The target was a DUF2188 domain-containing protein from Cupriavidus, possibly just one domain of it.

Target sequence: MPNVHVVPSGGKWKVEVERGTQDTPTYDSEDAAIVAATALARKLQGELLVHGADGAIRIRNSFGNDARDVRR

Starting nanobody (VHH), numbered sequentially along the chain: QVQLQESGGGLVQSGGSLRLSCAASRNISDFDLMGWYRQAPGNQRELVASINPGDFTLYVDSVKGRFTISRDIAENTVYLQMNSLNPEDTAVYYCKGGRFVRGVWVSYWGKGTQVTVSS

This is the structural model for those sequences.
């Protein structure tokens, strides 16, 4: 299951894909990074994990066969 | 030029509910993200919940199961239903809309609405 991370880094936010080898994008705002990371996690049917400055996960959302994302 | 106007804030007892509304001056389906942020005194403004054009929703863990973000495209309005409120939810709540314009993130904020939860 490929996970996509939003990680704060030096006043910016990085979008990192687990097991990816490509350069990671950076964004000037958290919500821009969240939008980009959400699109990737949906495409890859993985989890979105948004990190806080202290390293704790503030948002965790699964896009695979997660029943919490299914409405009707 | 985009204007966002929040309403629905106020004083409520612990355990109570409020519904916030955010009326937009342009079609809300034009945004890549619409969301609610909050700022308590002495803290940074933080994301609470967001919704994108496909009605995909995200919540911070502290509000999951208690808050619901939704939208009504015909009314150009985004809602935040807040249930099981506790004093730690006390903050000014801001509506935000954001989108990429030619690869650049552009965002718009409302003026905020106060939510106060008493014990």
């Amino acid at each position: 299951m490929p996970n996509v991370h939003v990680v704060p880094s030096g006043g910016k936010w990085k979008v990192e894909v687990e097991r990816g080898t490509q350069d990671t994008p950076t964004y000037d705002s958290e919500d821009a990074a969240i939008v980009a990371a959400t699109a990737l996690a949906r495409k890859l049917q993985g989890e979105l994990l948004v990190h806080g400055a202290d390293g704790a996960i503030r948002i965790r959302n699964s896009f695979g066969n997660d029943a919490r994302d299914v409405r009707r | 030029q985009v204007q966002l106007q929040e309403s629905g804030g106020g004083l409520v007892q612990s355990g109570g509910s409020l519904r916030l509304s955010c009326a937009a001056s342009r079609n809300i389906s034009d945004f890549d993200l619409m969301g609610w942020y909050r700022q308590a005194p002495g803290n940074q403004r933080e994301l609470v919940a967001s919704i994108n054009p496909g009605d995909f929703t995200l919540y911070v863990d502290s509000v999951k199961g208690r808050f619901t973000i939704s939208r009504d495209i015909a009314e150009n309005t985004v809602y935040l239903q807040m249930n099981s409120l506790n004093p730690e939810d006390t903050a000014v709540y801001y509506c935000k809309g954001g989108r990429f314009v030619r690869g650049v993130w552009v965002s718009y904020w409302g003026k905020g609405t106060q939510v106060t939860v008493s014990s």

None of these binders was made or tested, so all structures and binding effects are predictions.

## Candidate 1: position 100

Mutating F to L at position 100, in the binder's CDR3, was expected to hurt. F100 had rested against the target's loop residue Y27 and helix residues A32 and V35, but with leucine the model could not place the binder reliably. Both side chains are hydrophobic, so this patch probably needed the breadth of an aromatic ring.

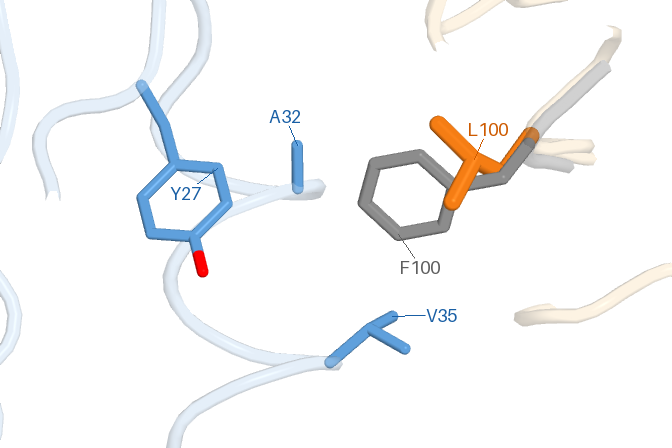
F to L at position 100, with the old side chain in gray, the new one in orange and target residues Y27, A32 and V35 in blue. Only one of the repeated predictions is pictured each time, with dashes for its possible hydrogen bonds; the description keeps to bonds found in a majority of the models.

## Candidate 2: position 53

With P to R at position 53, in CDR2, the nanobody was predicted to bind better, and it became the parent sequence. Neither residue made a lasting contact with the target, although the binder's T57 gained a backbone hydrogen bond to target N61. Removing proline may have let the loop settle differently, but the contacts offered no direct explanation.

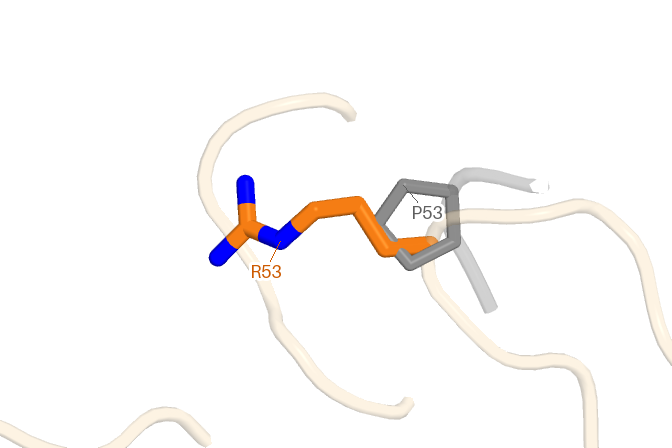
P to R at position 53, with no target residue near enough to be drawn.

## Candidate 3: position 33

L to R at position 33, in CDR1, made the nanobody far less likely to bind, by the model. L33 had lain against D31 and V35 on the target helix, and the mutant had no dependable binding pose. Arginine could in principle pair with D31, but its long, charged side chain probably found too little room there.

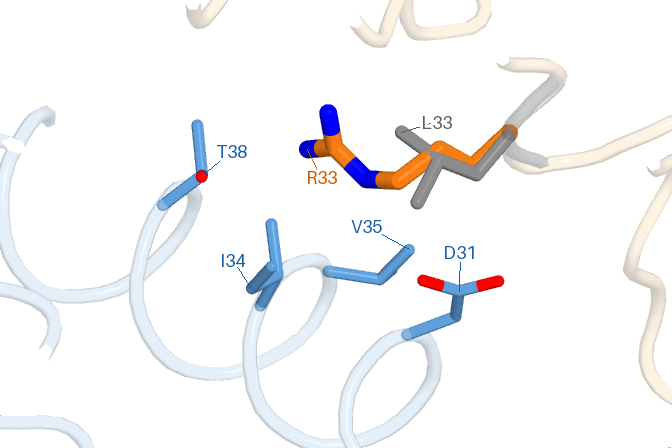
L to R at position 33, overlaid on the earlier design's pose beside target D31, I34, V35 and T38.

## Candidate 4: positions 58 and 105

This candidate combined L to M at position 58 with W to Y at position 105 and was predicted to bind worse. In CDR2, L58 had nestled against target strand residues L48, I59 and N61. In CDR3, W105 had covered target S29, D31, A32 and V35 and hydrogen-bonded to S29. No convincing pose remained. A more flexible chain or a smaller ring could each have loosened the fit, and their effects could not be separated.

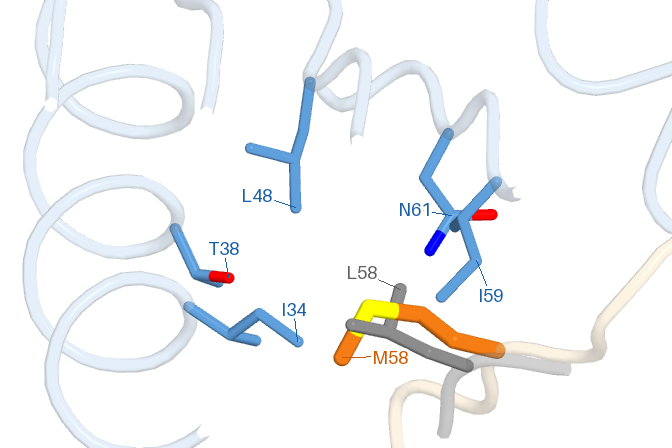
L to M at position 58, with target I34, T38, L48, I59 and N61.

## Candidate 5: position 105

On its own, W to H at position 105 was expected to hurt. The binder adopted a different pose, in which H105 touched target I59 and D69, hydrogen-bonded to D69 and paired its backbone with R68 and V70. These bonds belonged to another arrangement and did not add to the old interface. The smaller, more polar ring apparently could not replace tryptophan at the start of the helix.

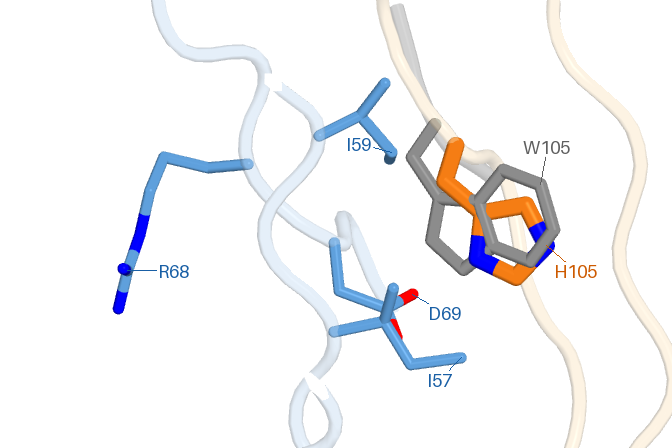
W to H at position 105, with the old binder overlaid on the new pose near target I57, I59, R68 and D69.

## Candidate 6: positions 100 and 105

A candidate carrying F to V at position 100 and W to D at position 105 was predicted to bind much worse. Both rings that had covered target A32 and V35 were gone, and the model found no trustworthy placement. Aspartate may also have been repelled by target D31, though neither mutation could be blamed alone.

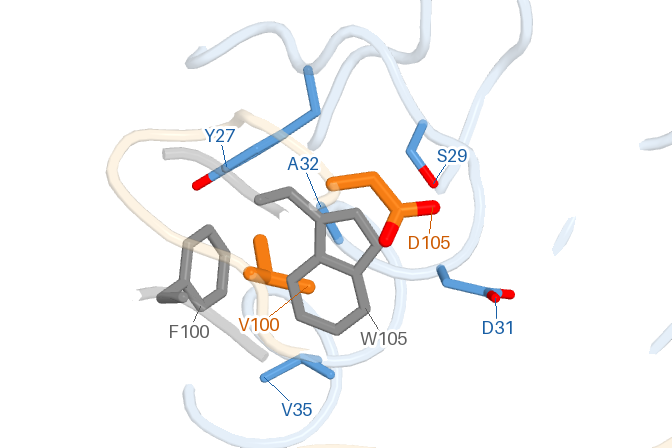
F to V at position 100 and W to D at position 105, overlaid on the earlier design's pose with target Y27, S29, D31, A32 and V35.

## Candidate 7: position 56

After F to I at position 56, in CDR2, the nanobody was more likely to bind, by the model, and the mutation was carried forward. In the parent sequence, F56 had reached only target F63. I56 also met helix residues T38 and R42, as F56 had in the starting design. A compact, branched side chain seemed to fit better between helix and loop, even though binder T57 lost its backbone hydrogen bond to target N61.

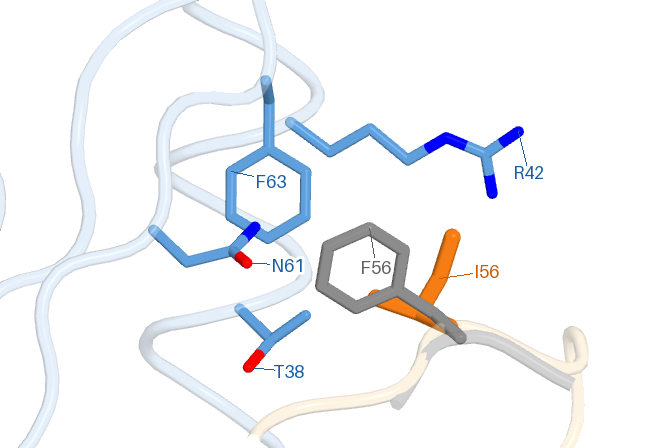
F to I at position 56, among target T38, R42, N61 and F63.

## Candidate 8: positions 33 and 57

Together, L to H at position 33 and T to Q at position 57 were expected to hurt badly. L33 had contacted target D31 and V35, while T57 in CDR2 had only grazed target N61. The double mutant could not be placed with confidence. As with arginine, a bulky polar residue at 33 may have crowded the helix, but glutamine could also have contributed.

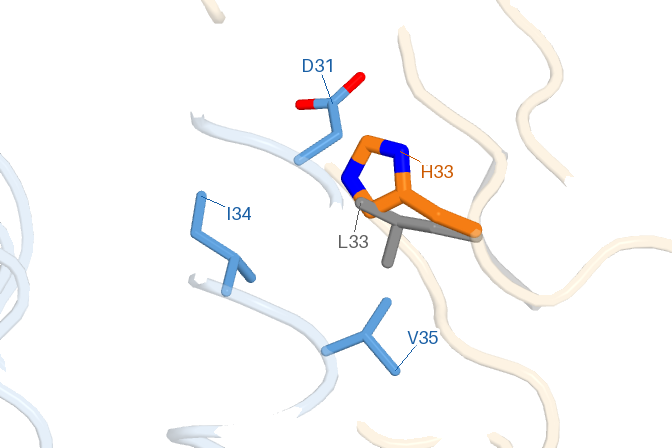
L to H at position 33, overlaid on the earlier design's pose beside target D31, I34 and V35.

## Candidate 9: position 56

I to V at position 56 left predicted binding about the same, and the parent sequence kept isoleucine. Valine touched the same target residues, T38, R42 and F63. Isoleucine's extra carbon therefore seemed to matter little, and either branched side chain suited the site.

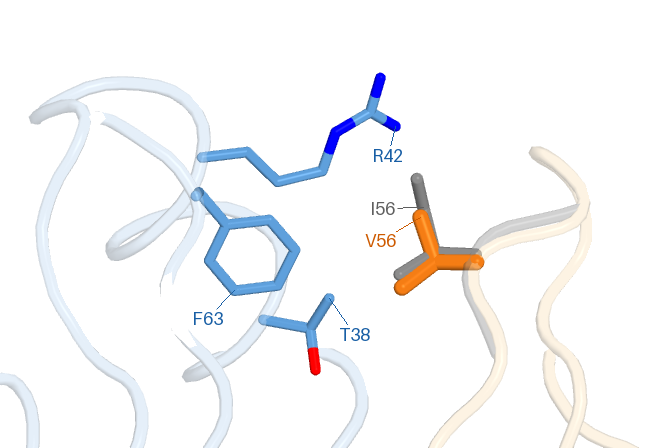
I to V at position 56, with target T38, R42 and F63.

## Candidate 10: position 58

The mutation L to I at position 58 gave a nanobody predicted to bind worse. I58 still met target L48 and I59 but lost leucine's contact with N61. The two side chains are isomers, so shape was the likely cause: isoleucine branches nearer the backbone and presents its bulk differently to the strands.

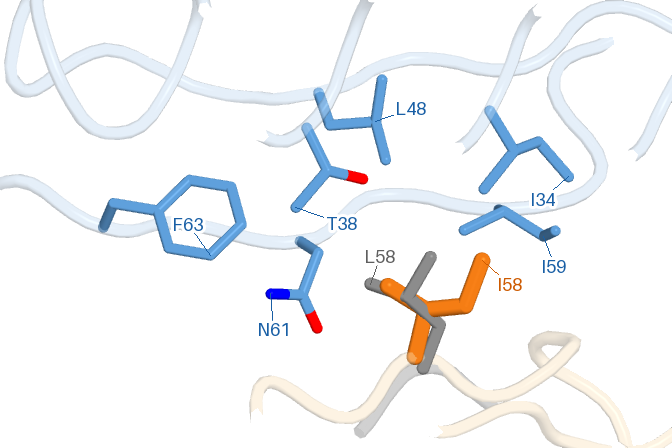
L to I at position 58, with target I34, T38, L48, I59, N61 and F63.

## Candidate 11: positions 33 and 52

Pairing L to A at position 33 with N to Q at position 52 was expected to help, and both mutations entered the parent sequence. A33 only brushed target V35, giving up leucine's packing there and on D31. In CDR2, N52 had hardly reached target T38, whereas the longer Q52 hydrogen-bonded to it and lay against both T38 and V35.

Elsewhere, binder W105 gained a hydrogen bond to target D31 and stopped packing against S29, while binder Y37 lost its hydrogen bond to D31. Alanine may have made room for glutamine to reach the helix, but neither mutation was tried alone.

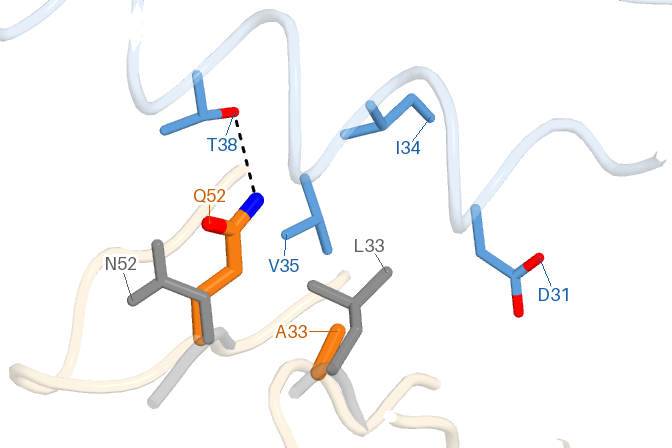
L to A at position 33 and N to Q at position 52, facing target D31, I34, V35 and T38.

## Candidate 12: positions 96 and 100

With K to L at position 96 and F to G at position 100, both in CDR3, the nanobody was far less likely to bind, by the model. L96 still touched target D31 but could not form lysine's salt bridge, and G100 kept no stable hold on the patch around Y27. The pose shifted, separating binder D32 from target V35 and binder I56 from target T38. Losing a charge pair and an aromatic ring together probably loosened the grip on the helix.

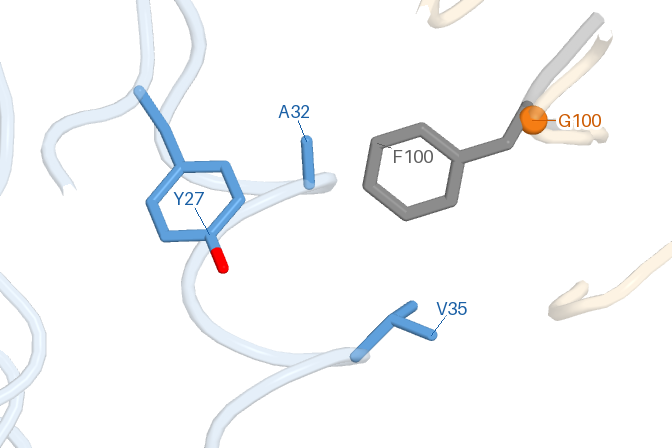
F to G at position 100, with target Y27, A32 and V35.

## Candidate 13: position 96

Alone, K to Q at position 96 was predicted to weaken binding. Glutamine hydrogen-bonded to target D31, replacing lysine's salt bridge and packing. Binder D32 and I56 again lost touch with target V35 and T38, respectively. A neutral hydrogen bond appeared to be a poor substitute for a positive charge opposite this aspartate.

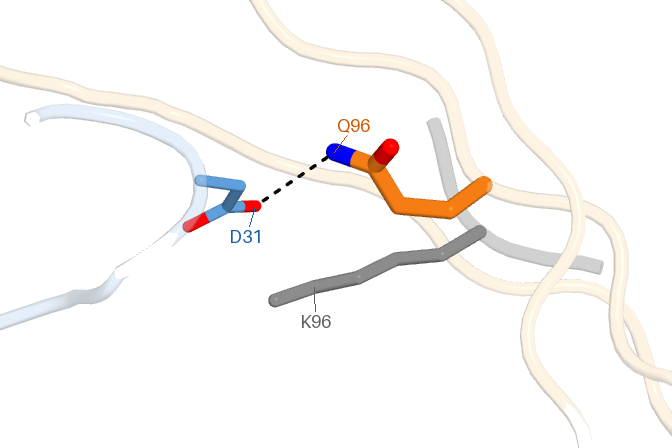
Binder position 96, changed from K to Q, opposite target D31.

## Candidate 14: positions 58 and 59

The CDR2 pair L to P at position 58 and Y to W at position 59 was predicted to bind much worse. P58 kept target L48 and I59 but lost N61. Binder Y59 had only skimmed target R58 and I59, whereas W59 formed a backbone-to-backbone hydrogen bond with target R60. Meanwhile, framework residue K64 lost its bond to the backbone of R60. Rigid proline or bulky tryptophan may have disturbed the fit along this strand.

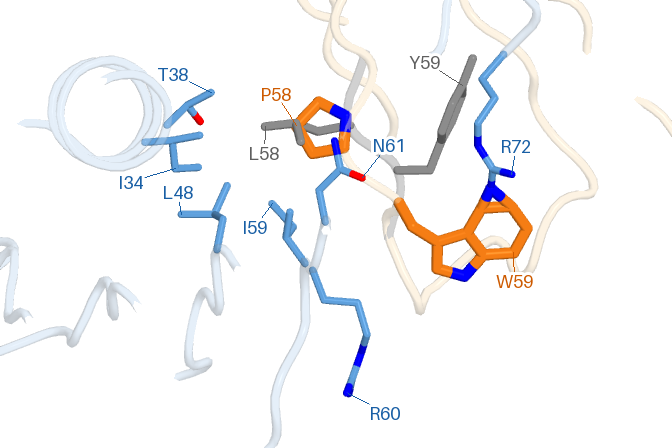
L to P at position 58 and Y to W at position 59, near target L48, I59, R60 and N61.

## Candidate 15: position 32

Changing D to T at position 32, in CDR1, was expected to hurt. Both residues contacted target V35, and framework residue V60 even gained a contact with target R58. However, binder F100 came away from target Y27 and V35. The cost thus seemed indirect, with aspartate perhaps helping to hold CDR3 in position.

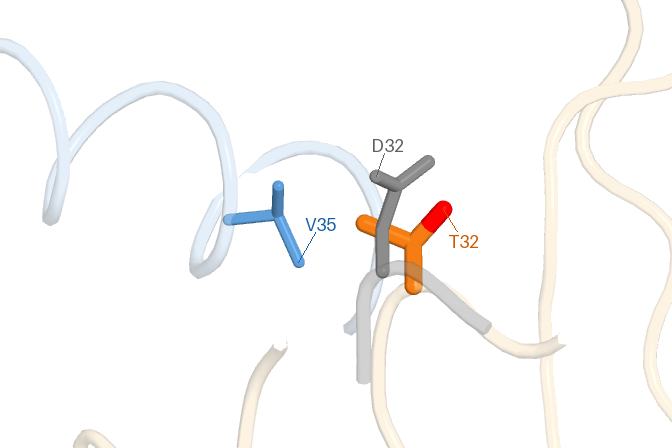
D to T at position 32, beside target V35.

## Candidate 16: position 96

K to Y at position 96 left the nanobody less likely to bind, by the model, so lysine stayed. Y96 and binder Y37 both leaned on target D31 and hydrogen-bonded to it, while W105 moved its hydrogen bond from D31 to S29. Despite these contacts, tyrosine lacked a positive charge, as had leucine and glutamine, which suggested that the salt bridge was what mattered.

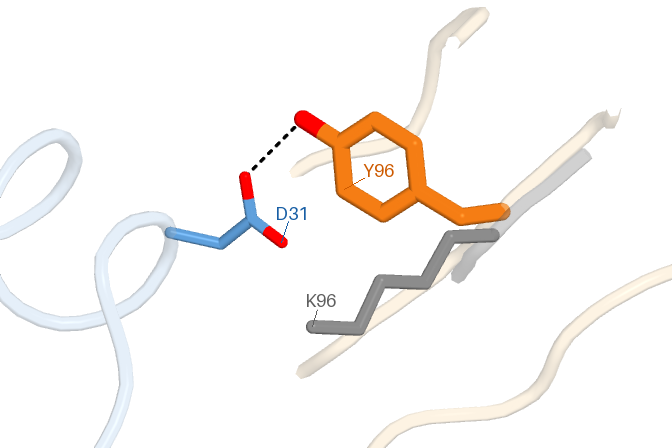
K to Y at position 96, next to target D31.

## What the predictions favored

The best design was candidate 11: QVQLQESGGGLVQSGGSLRLSCAASRNISDFDAMGWYRQAPGNQRELVASIQRGDITLYVDSVKGRFTISRDIAENTVYLQMNSLNPEDTAVYYCKGGRFVRGVWVSYWGKGTQVTVSS

It carried L to A at position 33, N to Q at position 52, P to R at position 53 and F to I at position 56. It was predicted to bind far better than the starting nanobody, although confidence in its modelled interface was only moderate.

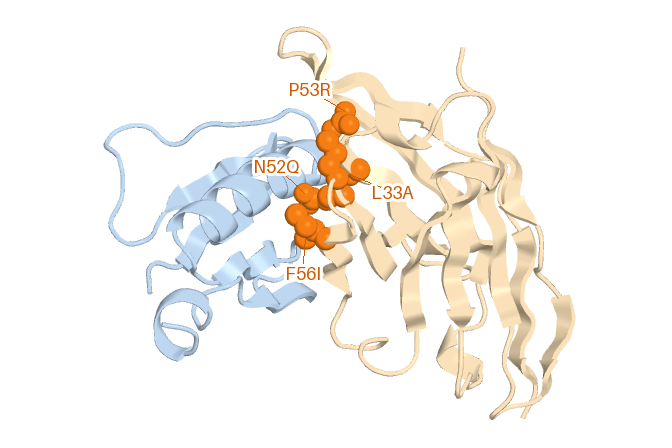
The final complex, with the target in pale blue, the binder in pale orange and side chains that differ from the start as orange spheres.

Along the target helix, the predictions favored a positive charge at binder position 96 opposite D31 and large aromatic residues, F100 and W105, over A32 and V35. Aspartate was preferred to threonine at 32. A small residue at 33 worked together with Q52 reaching target T38, and isoleucine or valine at 56 fitted among target T38, R42 and F63. Arginine was preferred to proline at 53 without a steady contact of its own.

On the target strands, leucine was favored at binder position 58. Framework residues V60, D61 and K64, which were never mutated, held target I59 and the backbones of R58 and R60, respectively. The predictions argued against neutralizing position 96, shrinking the CDR3 rings, putting bulky polar residues at 33 or reshaping L58, even when the change brought new hydrogen bonds.